# A nanobody against Acetobacter translation initiation inhibitor YjgF

Target sequence: MKDKTLTRNARSAASRPHVVQTMGGFVLEGLYAPQFRGMELADQCRAAFEEAVPLLEAHDLTLRDVSRIVCHIADADEFPASFPVFRQFFSTTSPGMTMMWLKNAPSSVPKIMIDLIINVPQDEELEAGAGF

Starting nanobody, numbered sequentially like the target: QWQLVESGGGLVQAGGSLRLSCTASGFTVSDYIMAWYRQTAGNEREWVAFIFPNGIIGYAKSVKGRFTISRDNAKNTVYLQMNSLKPEDTAVYYCATAPEDWIFDDFSHWGQGTPVTVSS

Predicted structure:
């Protein structure tokens, strides 16, 4: 069972991305570039979204269904180079963004890890966080 | 109407310093992402530094350790302190912001640019 009040420390790279069905939609959790070592953040981001497509299709979903992107960012300096990647994959939509900044992240974790939220049930706390 | 006005550019010798200013009107600089970009002849604009409303700061690798972004909320101004300047830093410097969806769209508001020339 997924604990909505806790996130795993350092977003373990050993976890496989997977789709979780929720009361009002889906969450695709744990996206990252599997071979992230030595990759710049933008390339990690591209690889993560490329992995997302077939996982969503297996549930009859696409990236166009995404209502919110949650990013766990370990490298603030490299993050702006990823903006064209976001624009490439979400060119026809404007999902909400939540950015979680990881302080002092070791090189053993990905520079960016992503969760995709699809048709999340309307919750005052979640809705208040939309659009960051 | 949102406006950004840069100042502080000029000619400086390699190893020298300049401080660029970007004064905003129509909005509060601490409420939005603020960024510095630069453009050399024949190339696209490249980002240099940014500051988020919550104070998170990022720098391009080519300037980290030499440049410092900061803001003065009382003056509604963002600064770029440029130290240890190199000829490769020669460019037109722009400040930029966006009111919404800046990650999915380009920054929507730009200053006029302030040219910086670093002589060898």
């Amino acid at each position: 069972m997924k604990d909505k009040t806790l996130t795993r420390n350092a977003r373990s790279a050993a976890s496989r991305p997977h789709v979780v069905q929720t009361m009002g939609g889906f969450v695709l959790e744990g996206l990252y570039a599997p071979q992230f070592r030595g990759m710049e953040l933008a390339d990690q981001c591209r690889a993560a979204f490329e992995e997302a497509v077939p996982l969503l299709e297996a549930h009859d979903l696409t990236l166009r269904d995404v209502s919110r992107i949650v990013c766990h960012i370990a490298d603030a300096d490299e993050f702006p180079a990823s903006f064209p990647v976001f624009r490439q994959f979400f060119s026809t939509t404007s999902p909400g963004m939540t950015m979680m900044w990881l302080k002092n992240a070791p090189s053993s974790v990905p520079k960016i890890m992503i969760d995709l939220i699809i048709n999340v049930p309307q919750d005052e706390e979640l809705e208040a966080g939309a659009g960051f | 109407q949102w406006q950004l006005v840069e100042s502080g550019g000029g000619l400086v010798q390699a190893g020298g310093s300049l401080r660029l200013s970007c004064t905003a009107s129509g909005f509060t600089v601490s409420d939005y992402i603020m960024a510095w970009y630069r453009q050399t002849a024949g190339n696209e604009r490249e980002w240099v530094a940014f500051i988020f409303p919550n104070g998170i700061i990022g720098y391009a690798k080519s300037v980290k350790g030499r440049f410092t972004i900061s803001r003065d909320n009382a003056k509604n101004t963002v600064y770029l302190q440029m130290n240890s300047l190199k000829p490769e830093d020669t460019a037109v410097y722009y400040c930029a912001t966006a009111p919404e969806d800046w990650i999915f769209d380009d920054f929507s508001h730009w200053g006029q640019g302030t040219p910086v020339t670093v002589s060898s």

All structures and effects described here are computed predictions for the interface, not measurements.

## The CDR3 loop and its CDR2 neighbours

What does I103→E + F104→I + D105→Y do in the binder's CDR3?

The combination is predicted to be neutral, so the starting design remains the baseline. Binder I103 lay against target F79, F83, F86 and M97, whereas E103 finds no lasting partner. The pose shifts: binder I104 meets target M97 and M99, Y105 covers target F83, F86, R87 and M97, and binder D101 gains a salt bridge to target R68. The tyrosine may make up for hydrophobic packing lost at 103 and 104.

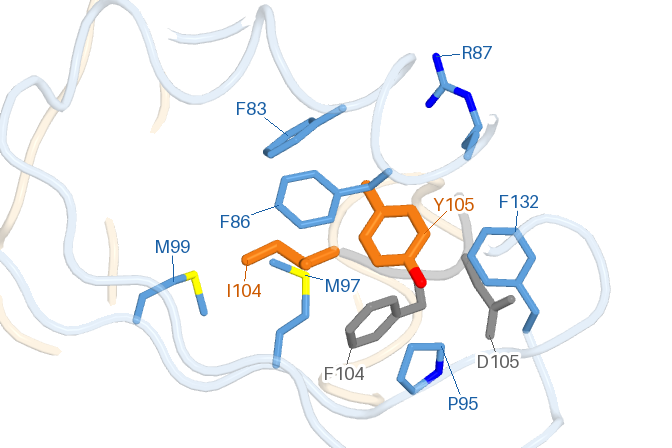
F104→I + D105→Y near target F83, F86, R87 and M97, with the old binder overlaid on the new pose, old side chains gray, new ones orange and target residues blue. These views use one predicted model apiece and draw its polar contacts as dashes; the description keeps to bonds found in a majority of the models.

How does the binder fare with G58→D + D105→S, in CDR2 and CDR3?

Predicted affinity is much lower. Binder G58 grazed target A76 and D77, and D105 made a backbone hydrogen bond with target R87. The mutant has no reliable pose to inspect. An aspartate beside target D77 could be repelled, but neither swap is tested alone.

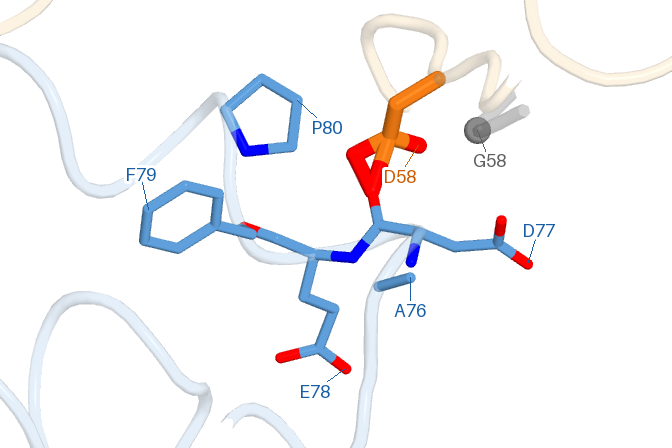
G58→D beside target A76, D77, E78 and P80.

What follows from F52→L + I103→F, which removes a ring from CDR2 and adds one to CDR3?

This pair is predicted to be harmful. Binder F52 rested on target F79, M99 and W101, and I103 on the adjoining hydrophobic patch. The new arrangement is uncertain, though both swaps preserve hydrophobicity, which suggests that shape matters too.

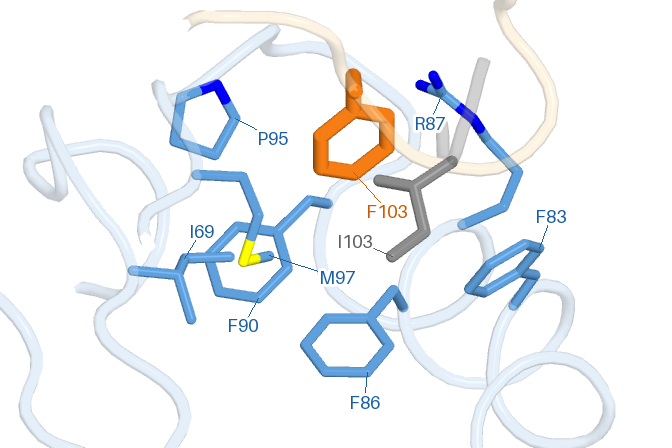
I103→F among target F83, F86, F90 and M97.

What about W102→E alone in CDR3?

It is predicted to be strongly deleterious. Binder W102 lay against target F83 and M99, with a backbone hydrogen bond to R87, and the mutant cannot be placed with confidence. In the starting pose, glutamate would probably bring an unpaired charge against a nonpolar surface.

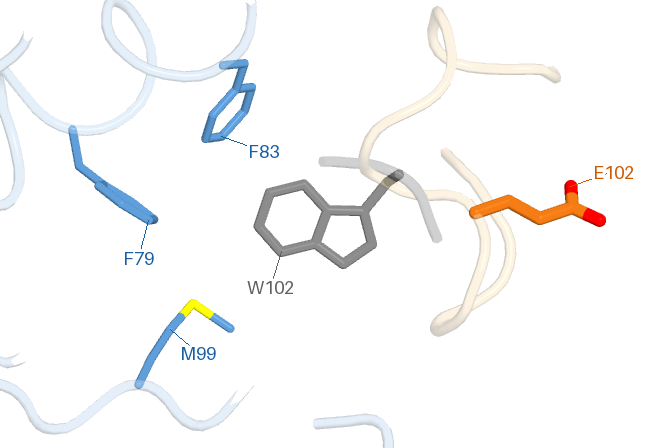
W102→E near target F79, F83 and M99, with the mutant overlaid on the earlier pose.

How does a positive charge in CDR2, G58→K, affect the binder?

Predicted affinity is far lower, and no dependable pose emerges. Lysine might seem a natural partner for nearby target D77, but its long side chain may not fit where glycine sat.

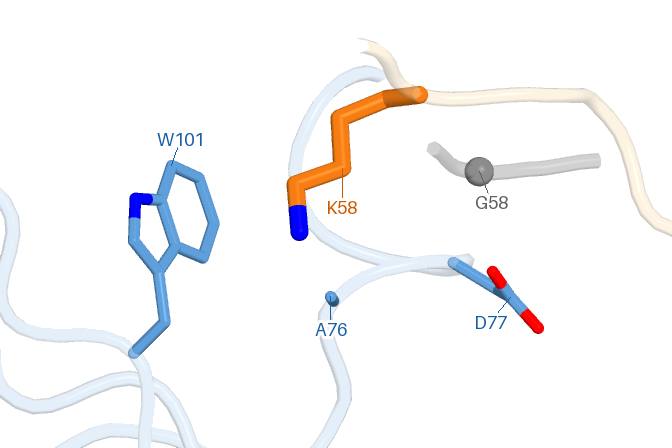
G58→K near target A76, D77 and W101.

What happens with I56→V + I103→R + D105→Y, spanning both loops?

Predicted affinity is higher, and this mutant becomes the baseline. Binder V56 keeps isoleucine's contact with target W101. The pose shifts, with R103 leaving the hydrophobic patch for target S94, Y105 settling on target F83, M97 and M99, and binder W102 losing its hydrogen bond to target R87. An aromatic ring plausibly suits that patch better than aspartate, although no single swap can take the credit.

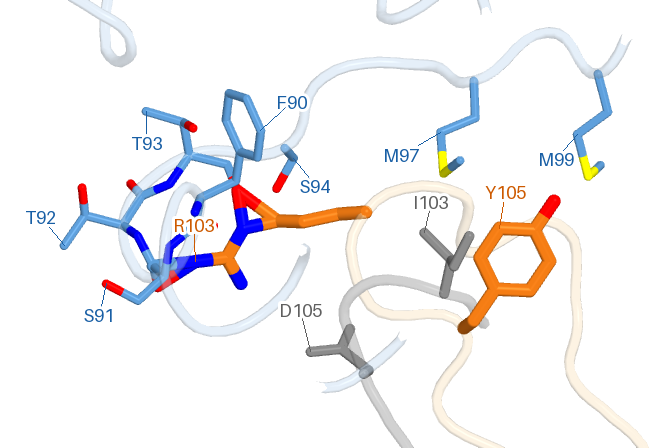
I103→R + D105→Y near target S94, M97 and M99, with the old binder overlaid on the new pose.

## Around target A76 and W101

What does V56→K do in CDR2 of this baseline?

The swap is predicted to be very harmful. Binder V56 leaned on target W101, and the lysine mutant has no trustworthy pose. That indole ring seems to prefer a compact hydrophobic neighbour, such as valine or isoleucine, to a flexible charged one.

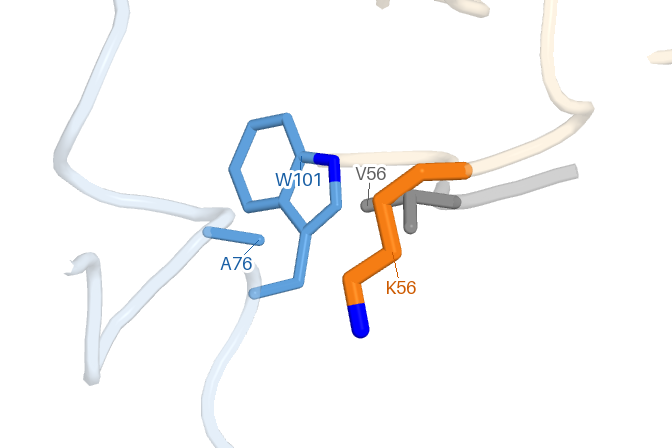
V56→K beside target A76 and W101.

How does I57→R + R103→K, in CDR2 and CDR3, compare?

Its predicted affinity is much lower. Binder position 57 only skims target A76 before and after. K103 contacts target M97 where arginine met S94, and binder F104 gains contacts with target F79 and F83. These changes do not explain so large a loss.

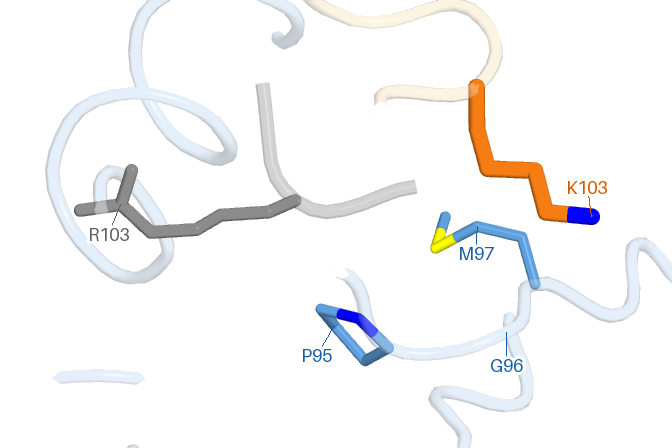
R103→K near target P95, G96 and M97, with the old binder overlaid on the new pose.

What comes of G58→S in CDR2?

Serine is predicted to be beneficial and joins the baseline. Where glycine hardly reached the target, S58 hydrogen-bonds to the backbone of target A76 and rests against P80. In the binder nearby, F50 gains contact with target F83 while W47 loses target D77. Serine appears small enough to fit while offering a hydroxyl to the target's backbone.

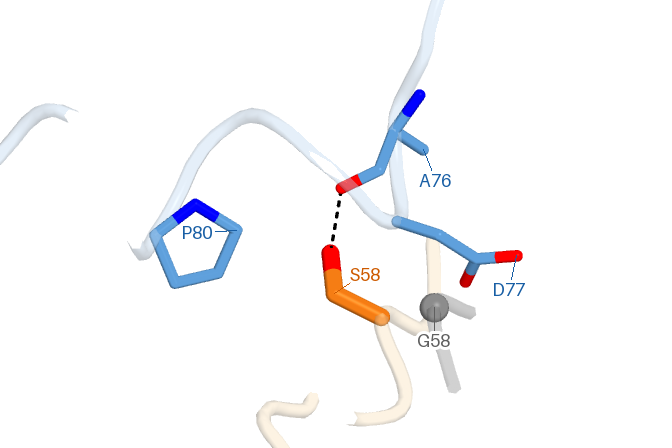
G58→S beside target A76, D77 and P80.

What if leucine enters both loops, as S58→L + F104→L + Y105→L?

Predicted affinity is far lower, with no reliable placement of the binder. The swaps remove the hydroxyl that bonded to target A76 and both rings that covered target F83 and F86. Crowding at 58, lost aromatic packing or both could be responsible.

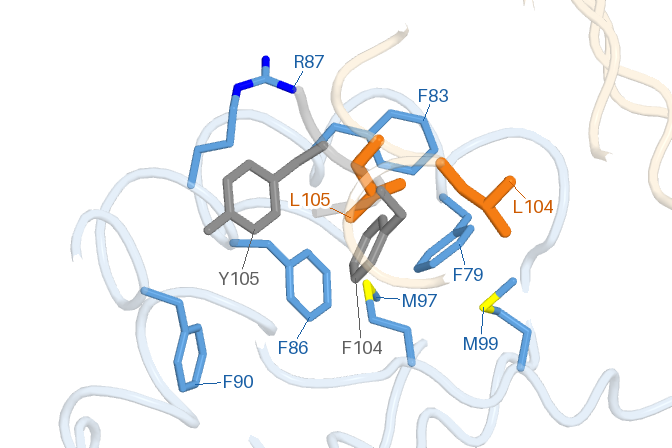
F104→L + Y105→L among target F83, F86, R87 and M97.

And S58→I by itself?

This CDR2 swap is predicted to be strongly deleterious, and its pose is uncertain. Isoleucine cannot make serine's side-chain hydrogen bond to target A76. Glycine lacked that bond too and was tolerated, so bulk is probably part of the problem.

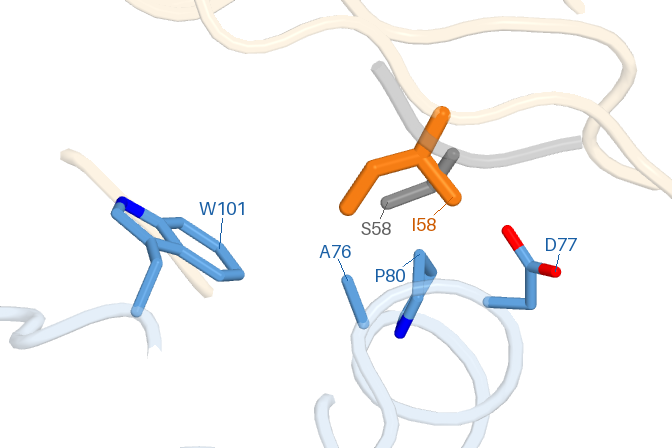
S58→I near target A76, D77, P80 and W101.

Where does F52→L + I57→N + F104→Y, across CDR2 and CDR3, leave the binder?

The set is predicted to be very harmful. Binder F52 covered target F79, M99 and W101, I57 was peripheral, and F104 lay on target F83, F86 and M97. Without a dependable new pose the cause stays open. Both mutants carrying F52→L lose ground, hinting that this ring matters, but neither isolates it.

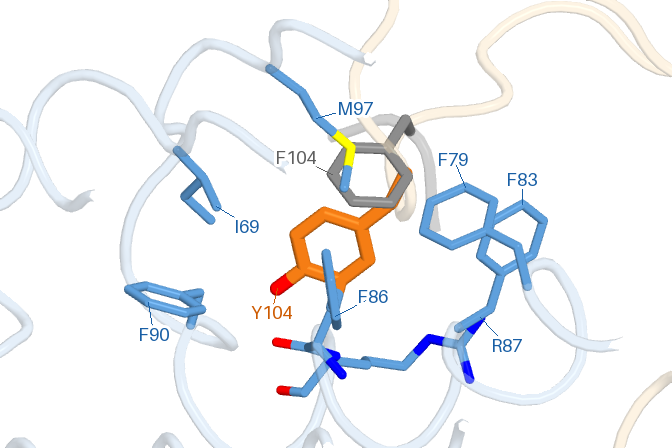
F104→Y among target F79, F83, F86 and M97.

What is the effect of N54→D + S58→T + P99→S, again in CDR2 and CDR3?

Predicted affinity is lower. Binder D54 gains a hydrogen bond to target W101, and binder position 99 makes no lasting contact either way. T58 touches target A76, D77 and P80 but lacks serine's hydrogen bond. Its extra methyl may misalign the hydroxyl, or losing proline may loosen CDR3.

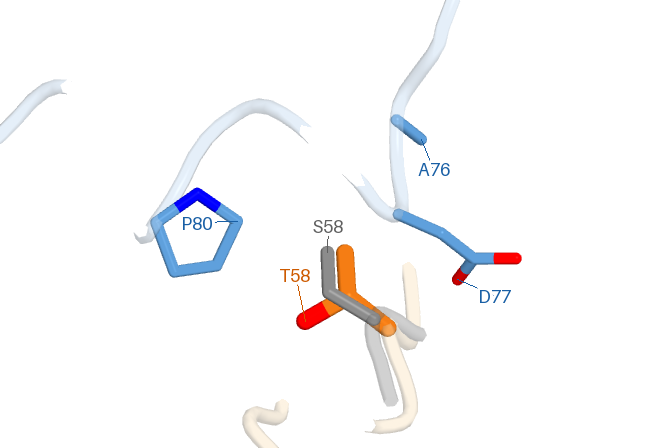
S58→T beside target A76, D77 and P80.

## CDR3 along target S94 to M97

How does the binder respond to W102→N + R103→Q in CDR3?

The pair is predicted to be helpful and is carried into the baseline. Unlike in the starting design, binder W102 had no stable contact to lose, while R103 touched target S94 and bonded to the backbone of F90 and S91. Now N102 meets target S94, and Q103 has no consistent partner.

Elsewhere, binder D101 gains a salt bridge with target R68 and a backbone-to-backbone hydrogen bond with M97, and binder Y105 bonds to the backbone of target P95. The smaller, neutral side chains may let the loop settle more favorably.

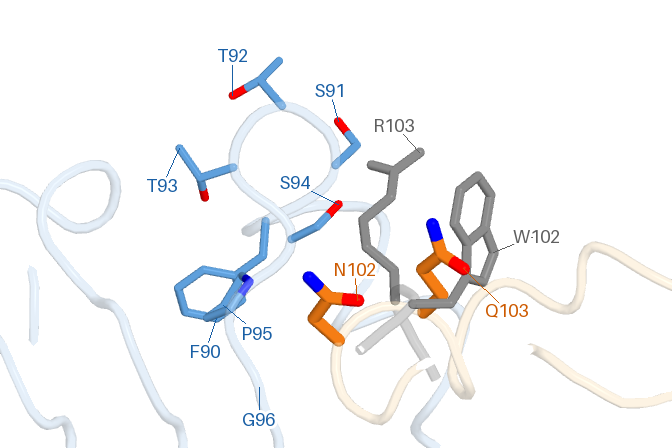
W102→N + R103→Q along target F90 to G96, including S94.

What results from I33→L + Y105→V + D106→Q, in CDR1 and CDR3?

This mutant is predicted to be deleterious. Binder V105 keeps target F83 and the backbone hydrogen bond with R87, but loses tyrosine's packing against F86, R87 and M97 and its bond to P95. Q106 only brushes target R87, L33 loses a marginal contact with target M99, and binder D101 loses its bond to target M97. The missing ring is a plausible cause, though the swaps are not separated.

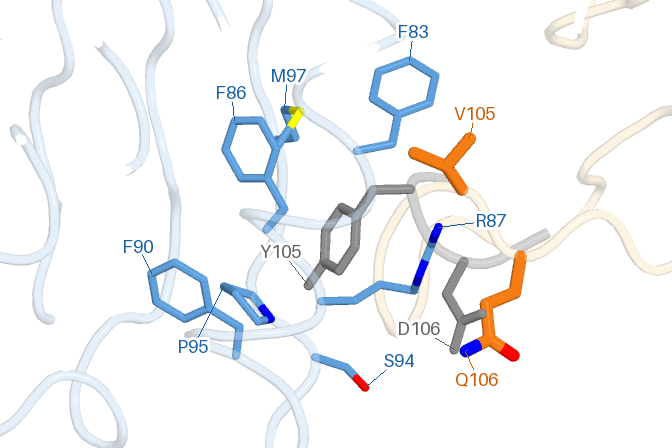
Y105→V + D106→Q near target F83, F86, R87, P95 and M97.

## The whole interface

The best design carries I56→V + G58→S + W102→N + I103→Q + D105→Y, and its predicted affinity is much higher than that of the starting nanobody.

Its sequence: QWQLVESGGGLVQAGGSLRLSCTASGFTVSDYIMAWYRQTAGNEREWVAFIFPNGVISYAKSVKGRFTISRDNAKNTVYLQMNSLKPEDTAVYYCATAPEDNQFYDFSHWGQGTPVTVSS

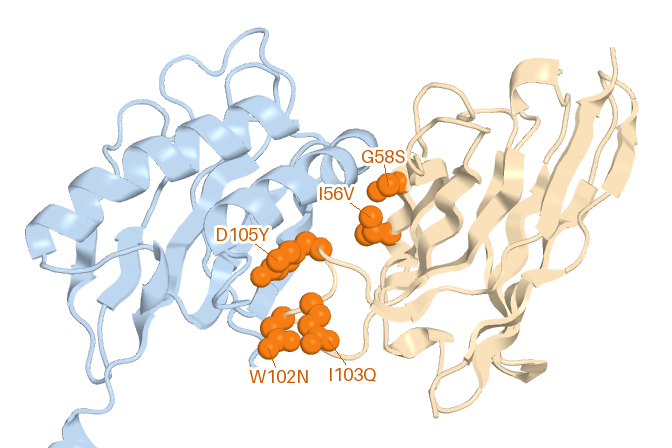
The final complex, with the target pale blue, the binder pale orange and side chains that differ from the start as orange spheres.

The predictions favor aromatic cover for the target's hydrophobic face. Binder F52 meets target F79, M99 and W101, F50 meets target P80 and F83, F104 meets target M97 and M99, and Y105 spans target F83, F86, R87 and M97. A compact hydrophobic residue at binder position 56 suits target W101.

Around this core, they favor well-placed polar groups: binder S58 bonding to the backbone of target A76, binder Y59 and K64 engaging target D77, and binder D101 pairing with target R68. With Y105 in place, neutral amides at binder positions 102 and 103 are favored as a pair.

The clearest things to avoid in the binder are bulky residues at 58, lysine at 56 and, in the starting pose, glutamate at 102. Replacing the rings at 52, 104 or 105 with aliphatic side chains also looks risky, though that evidence comes only from combined swaps.